# Nanobody mutations against a Streptomyces SMI1/KNR4 family protein

The target is an SMI1/KNR4 family protein from Streptomyces, possibly a single domain of it.

Target sequence: MTFPGDFRELSDAYGAITINEHLYLLHPSGNSEGSLGEKIEGDIALWKDLDEEDLPTVGTAPGELLPISGAITGESVFLHVPVSSSERWRVGVYQSDCAEYVEYDMTFTDWLLAYLRGEDVTVCRDMRPALPFYTRR

Starting nanobody, numbered sequentially along the chain: QVQLVESGGGLVQAGGSLRLSCAASGSISSFHVMGWYRQAPGKQRELVAAIILNIEINYADSVKGRFTLSRDNAKNTVYLQMNSLKPEDTAVYYCNVNSPLSYWGQGTQVTVSS

Here is the predicted structure of the unmutated complex.
Amino acid sequence: MTFPGDFRELSDAYGAITINEHLYLLHPSGNSEGSLGEKIEGDIALWKDLDEEDLPTVGTAPGELLPISGAITGESVFLHVPVSSSERWRVGVYQSDCAEYVEYDMTFTDWLLAYLRGEDVTVCRDMRPALPFYTRR
Amino acid sequence: QVQLVESGGGLVQAGGSLRLSCAASGSISSFHVMGWYRQAPGKQRELVAAIILNIEINYADSVKGRFTLSRDNAKNTVYLQMNSLKPEDTAVYYCNVNSPLSYWGQGTQVTVSS
Repeated sequence: MTFPGDFRELSDAYGAITINEHLYLLHPSGNSEGSLGEKIEGDIALWKDLDEEDLPTVGTAPGELLPISGAITGESVFLHVPVSSSERWRVGVYQSDCAEYVEYDMTFTDWLLAYLRGEDVTVCRDMRPALPFYTRR
Repeated sequence: QVQLVESGGGLVQAGGSLRLSCAASGSISSFHVMGWYRQAPGKQRELVAAIILNIEINYADSVKGRFTLSRDNAKNTVYLQMNSLKPEDTAVYYCNVNSPLSYWGQGTQVTVSS
């Protein structure tokens, strides 16, 4: 499966990490629990079985949502596979408690920076923590 | 697609202990997050503790050092050991699983009397 360069560089450099005690990023290399690719393929199968009507198709093909990460509060983070060579990868976020999907016209790195700055780039509705959802300092 | 069975709540004196458990079954992703939230009357639901990939455990600041989250991988079960309980820990405690959708338990009442 194919990833954008910025996502691959981050994933290769850091492995499995938790950011802001909230967002987690998966490791592409195999370990005792399997590879990132195997875990993504399993999640795609589960998403297809669920057939969520408020979510574009989950998968690896152009125009599909590639599940790459999530947050402990239940957000799923996707990379939107470009539909043509003239388009770039985008970030999508789904929150199943609200049945809401939002797509951000950002590279993964730009999305992550916005997240770390406390910008509203996740779907956080009635399940929002009493304290700020992201680390805002 | 995912069923959650919670147990272990109840009434306890301040300074006491309780152990909550939550067993998850059904169509569960090989990558999933399990944990506990709590909600007191008139308050927002807040994260208490969560475990990611059986490796990282994240605790709310208010419970660090007092609460311990653990997981039994063979049973897809998490346990929340709550020690040195305070009246401000009184809340309904909810088990949560993200796999890949978010699933919630029915909630179990914990009441800490002074």

All structures and changes in binding described here are predictions, not measurements.

## L53N

With L53N in the binder's CDR2, the modelled interface is essentially unchanged. The leucine rests against the target's L26, whereas the polar asparagine finds no lasting partner. Elsewhere, binder E56 gains a contact with target T135, and binder A50 leaves target I72. The contact with L26 appears dispensable, and the starting design remains the parent sequence.

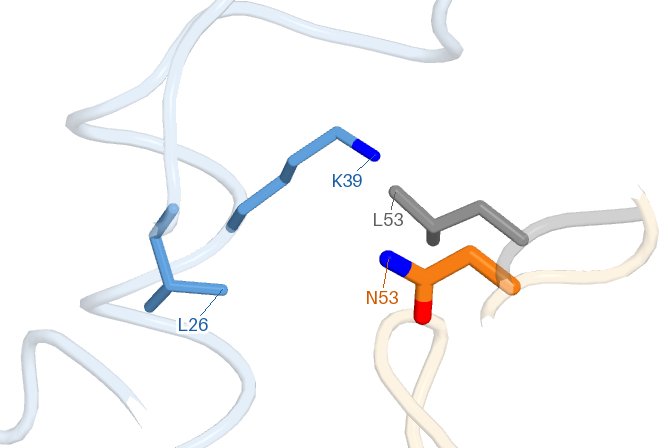
L53N near target L26 and K39, with the old side chain in gray, the new one in orange and target residues in blue. Dashes in these pictures mark polar contacts in a single prediction; only those that persist from model to model count as bonds in the text.

## P100G

The modelled interface deteriorates sharply when P100 in CDR3 becomes glycine. The proline sits against L46, W47 and L50, a hydrophobic patch on a target helix. The glycine variant has no reliably predicted binding pose, so its contacts cannot be interpreted. Proline offers a nonpolar ring and restrains the backbone, and losing both probably explains the result. P100 stays.

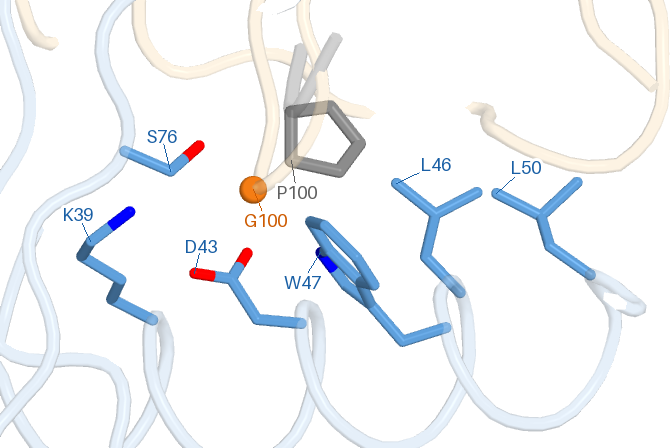
P100G beside target D43, L46, W47 and L50.

## L53W

L53W leaves the modelled interface about where it was. Tryptophan keeps the contact with target L26 and also reaches Y24 on a neighbouring strand. Since a small polar residue and a large aromatic one fare alike, this position seems tolerant, and touching more of the target brings no clear benefit. The parent sequence keeps leucine.

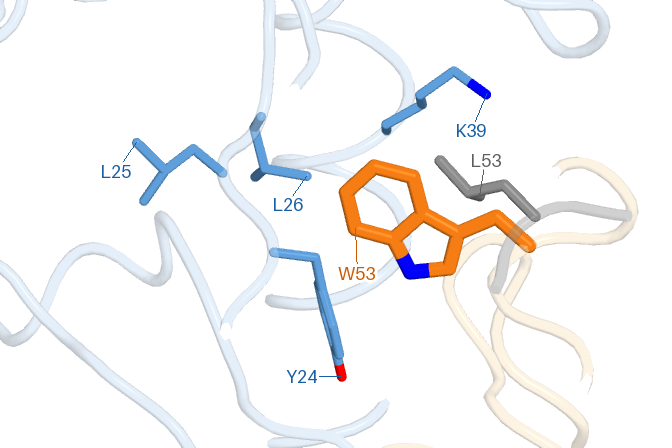
L53W with target Y24, L25, L26 and K39.

## N58L

Replacing N58 in CDR2 with leucine improves the modelled interface. Both side chains lie against E21 in a target loop. Although glutamate ends in a charge, its stem is nonpolar, and leucine may cover that stem without burying a polar amide of its own.

Nearby, binder I52 gains target T18 and binder L53 gains Y24, while binder A50, N98 and W104 lose packing against I72, G74 and D97, respectively. The benefit may therefore partly reflect a resettling of CDR2. N58L enters the parent sequence.

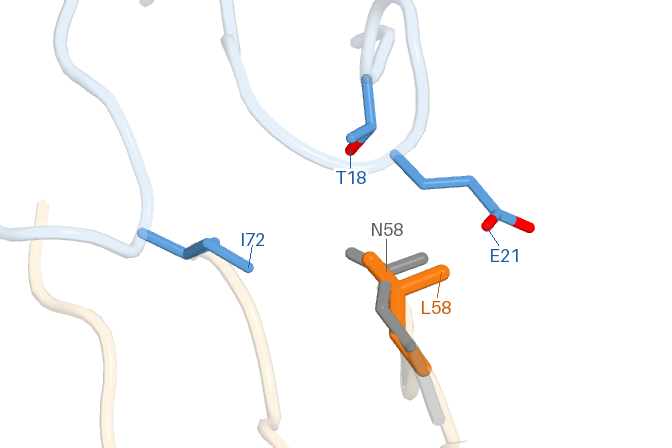
N58L near target T18, E21 and I72.

## L53N with L58 in place

On the new parent sequence, L53N again makes little difference to the modelled interface. Here the leucine packs against target Y24, while asparagine only grazes Y24 and L25. This supports the view that position 53 contributes little, and the mutation is not kept.

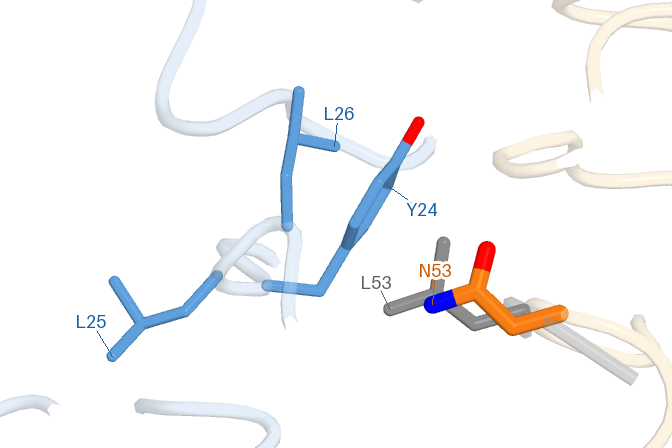
L53N beside target Y24, L25 and L26.

## N98I and Y103W

The modelled interface improves when the CDR3 mutations N98I and Y103W are made together. N98 hydrogen-bonds to the backbone of target I72, and isoleucine trades that bond for nonpolar packing against the same residue. At position 103, tyrosine and tryptophan both merely brush target L50. Binder L101 loses its contact with target S96, and binder S102 loses its backbone hydrogen bond to that serine.

Pairing two hydrophobic side chains at I72 is a plausible source of the gain, but this variant cannot divide the credit between the mutations. Both are carried forward.

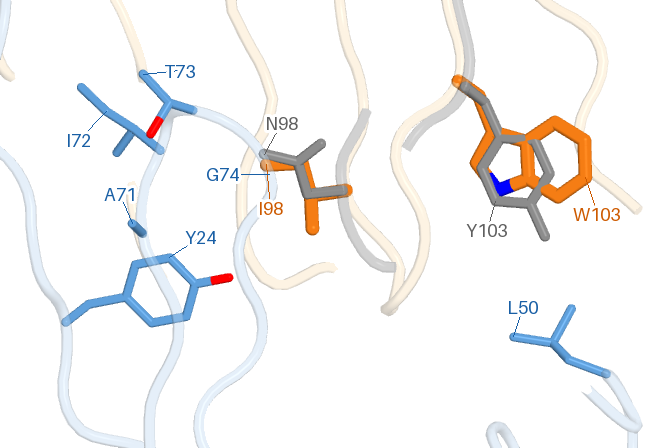
N98I and Y103W among target Y24, L50, I72, T73 and G74.

## I52Y

I52Y, in CDR2, makes the modelled interface deteriorate. The isoleucine fits against target I17, Y24 and I72. Tyrosine retains Y24 and I72 but loses I17, and as the binder shifts, its L53, I55 and E56 lose I17 too. The long, rigid ring probably fits poorly where a compact aliphatic side chain sits well, drawing CDR2 away from that target loop. The parent sequence retains I52.

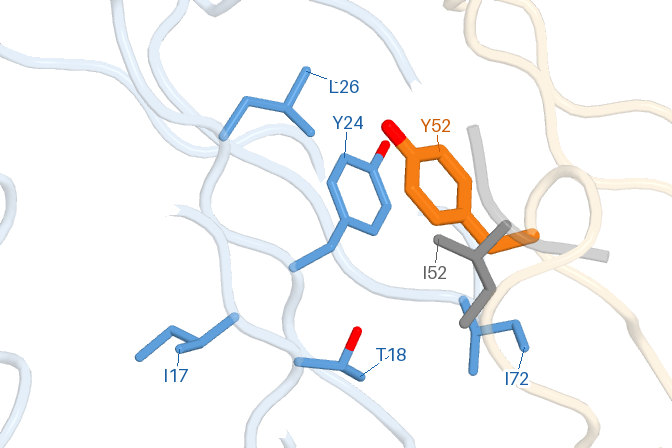
I52Y with target I17, T18, Y24 and I72.

## I98E

With glutamate in place of I98 in CDR3, the modelled interface deteriorates. Packing against target I72 gives way to glancing contacts with Y24, I72, T73 and G74, and binder I55 loses target I17. None of these neighbours offers a positive charge, so the carboxylate likely gives up water for little return. The result supports a nonpolar residue here, and I98 stays.

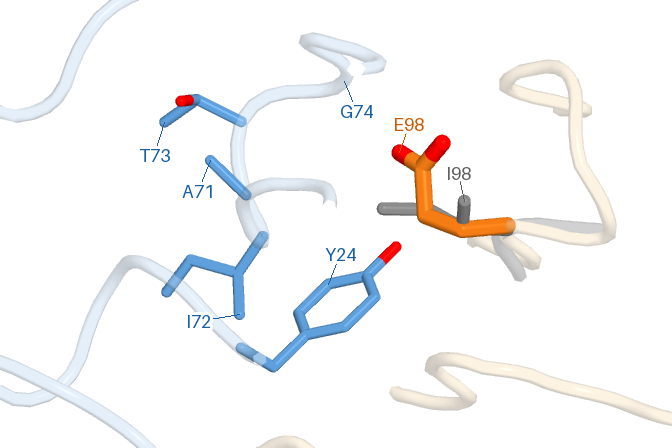
I98E near target Y24, A71, I72, T73 and G74.

## P100I

The variant carrying P100I in CDR3 also shows a deterioration of the modelled interface. Isoleucine keeps target L46 and W47, loses L50, and adds packing against D43, V58 and F78, along with backbone hydrogen bonds to D43 and S76. The binder moves, however: its H32 swaps target L26 for a hydrogen bond to K39, its I55 reaches A16, and its L53 and E56 lose I17.

Richer local contacts can thus accompany a poorer overall fit. Together with the glycine result, this suggests that proline's shape and backbone restraint matter beyond its hydrophobicity. P100 is retained.

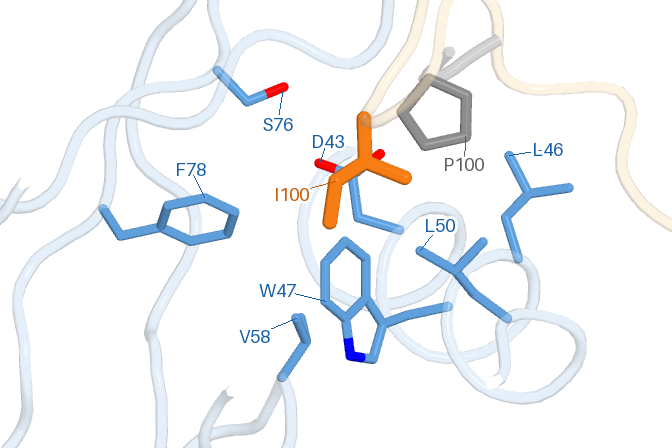
P100I among target D43, L46, W47, L50, V58, S76 and F78.

## L58Y and N96M

Combining L58Y in CDR2 with N96M in CDR3 leaves the modelled interface roughly level with that of the parent sequence. Tyrosine lies against target E21 as leucine does, and methionine, like asparagine, hardly reaches target I72. Framework residue L47 of the binder gains a contact with I72. The mutations could each be neutral or could offset one another, and neither is kept.

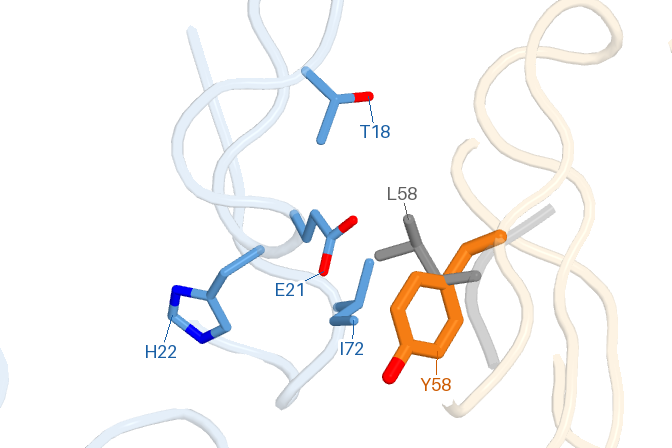
L58Y near target T18, E21, H22 and I72.

## L101R

Changing L101 in CDR3 to arginine improves the modelled interface. Leucine contacts target W47, L50 and E52. Arginine preserves these contacts, adds S96 and forms a salt bridge with E52. It seems well matched to this boundary between hydrophobic and acidic surface, since its long stem can pack while its charged tip meets the glutamate.

The pose also adjusts. Binder S102 recovers its backbone hydrogen bond to target S96, W103 settles against L50, and framework W104 hydrogen-bonds to D97. L101R joins the parent sequence.

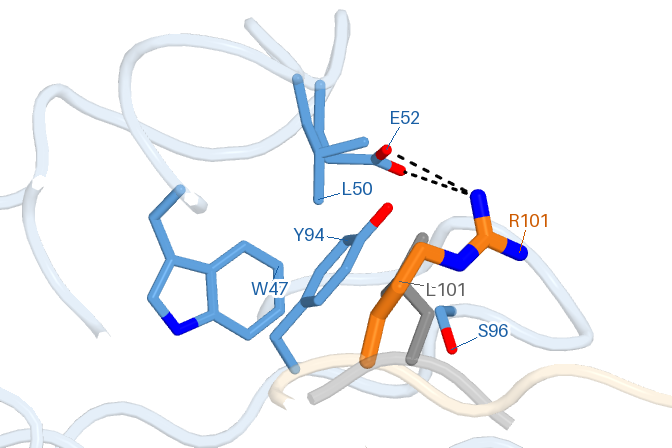
L101R with target W47, L50, E52 and S96.

## V33Q and I55K

Together, V33Q in CDR1 and I55K in CDR2 cause a large deterioration of the modelled interface. V33 packs against target Y24, whereas glutamine lies against I72 and hydrogen-bonds to its backbone. I55 contacts target I17, but lysine has no stable partner. The binder shifts, and its I98 loses I72.

The new hydrogen bond apparently cannot make up for the lost nonpolar packing, although either mutation could be chiefly responsible. The parent sequence is unchanged.

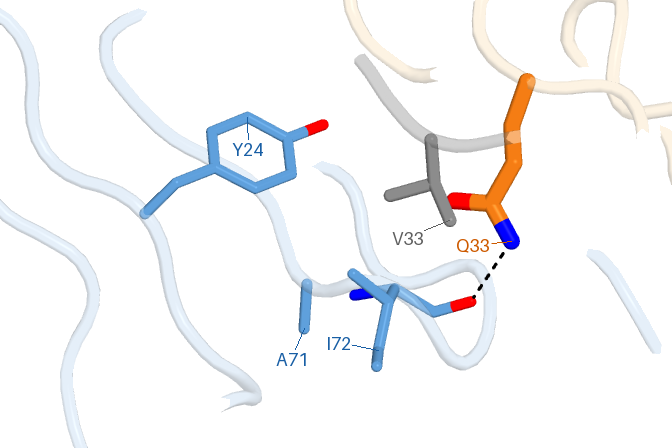
V33Q beside target Y24, A71 and I72.

## L53N and E56F

The modelled interface deteriorates markedly with the CDR2 pair L53N and E56F. Position 53 keeps target Y24 but exchanges I17 for L26. E56 packs against target I17 and T18 and hydrogen-bonds to T18; phenylalanine keeps the packing and adds A16, but cannot make that bond. In the shifted pose, binder L58 reaches target I72, while V33 loses Y24, R101 loses W47 and framework Y37 loses its hydrogen bond to the I72 backbone.

The earlier tolerance of L53N makes E56F the likelier cause, but those variants had different parent sequences, so this remains an inference. Neither mutation is kept.

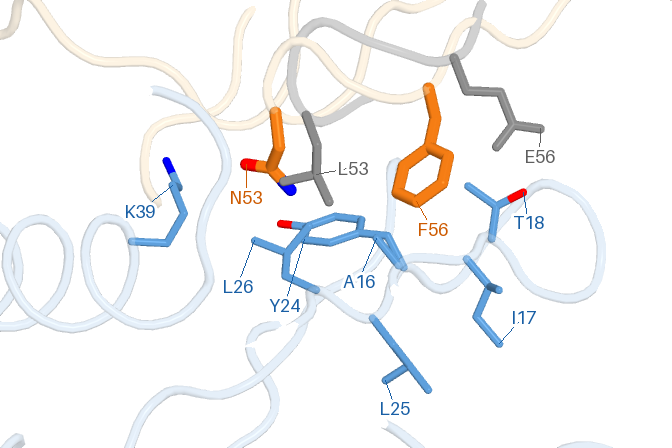
E56F and L53N near target A16, I17, T18, Y24 and L26.

## I52D

I52D in CDR2 makes the modelled interface deteriorate severely. In this parent sequence, isoleucine spans target Y24 and I72, while aspartate touches only I72. The binder repositions, and its A50 and L58 gain I72 and its I98 gains T73. Meanwhile, binder V33 and L53 lose Y24, and Y37 loses its hydrogen bond to the I72 backbone.

A short, charged side chain probably suits this hydrophobic site badly. Taken with I52Y, the result suggests that both shape and nonpolar character matter, and I52 stays.

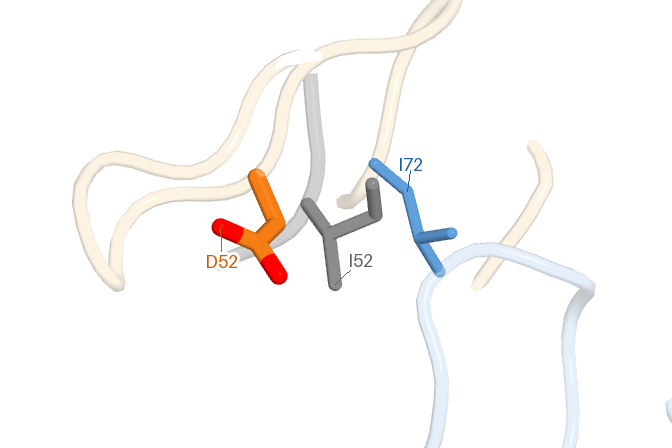
I52D beside target I72, with the old binder laid onto the new pose.

## L58Y

Made alone in CDR2, L58Y produces a steep deterioration of the modelled interface. Tyrosine keeps leucine's contact with target E21 and adds I72, and the pose shifts. These contacts do not explain so large a loss. The same mutation was tolerated alongside N96M before R101 was introduced, so its effect appears to depend on the rest of the binder. L58 is retained.

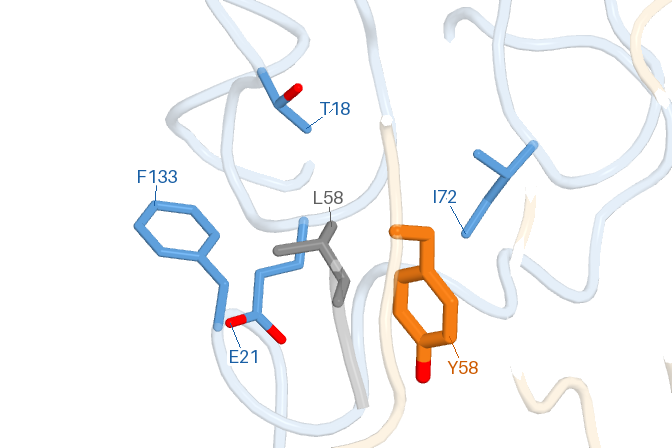
L58Y with target T18, E21, I72 and F133.

## The resulting design

The best design carries N58L, N98I, L101R and Y103W. Its modelled interface is greatly improved over the starting one and is predicted with confidence.

Final sequence: QVQLVESGGGLVQAGGSLRLSCAASGSISSFHVMGWYRQAPGKQRELVAAIILNIEILYADSVKGRFTLSRDNAKNTVYLQMNSLKPEDTAVYYCNVISPRSWWGQGTQVTVSS

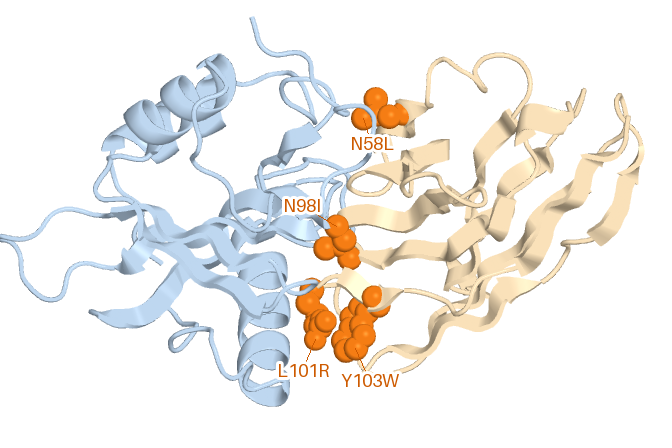
The whole final complex, with the target in pale blue, the binder in pale orange and side chains that differ from the start as orange spheres.

## What this target wants from a binder

Around target I17, Y24 and I72, the predictions favor aliphatic side chains, most clearly isoleucine at binder positions 52 and 98. V33 and I55 also look worth keeping, though they were only changed together. Leucine at position 58 suits target E21, while position 53 tolerates varied chemistry.

At the target helix bearing L46, W47 and L50, the predictions favor proline at binder position 100 and arginine at 101, which also pairs with target E52. W103 lies against L50, but its own contribution is unresolved. Hydrogen bonds complete the modelled interface, linking binder S29 to target D43, Y37 to the I72 backbone, E56 to T18, and S102 and W104 to the S96–D97 loop.

The predictions disfavor acidic residues at positions 52 and 98, tyrosine at 52 or, in the final background, at 58, and glycine or isoleucine in place of P100. The pairs V33Q with I55K and L53N with E56F also fare badly. Extra contacts from one side chain are a poor guide when they come at the expense of the fit elsewhere.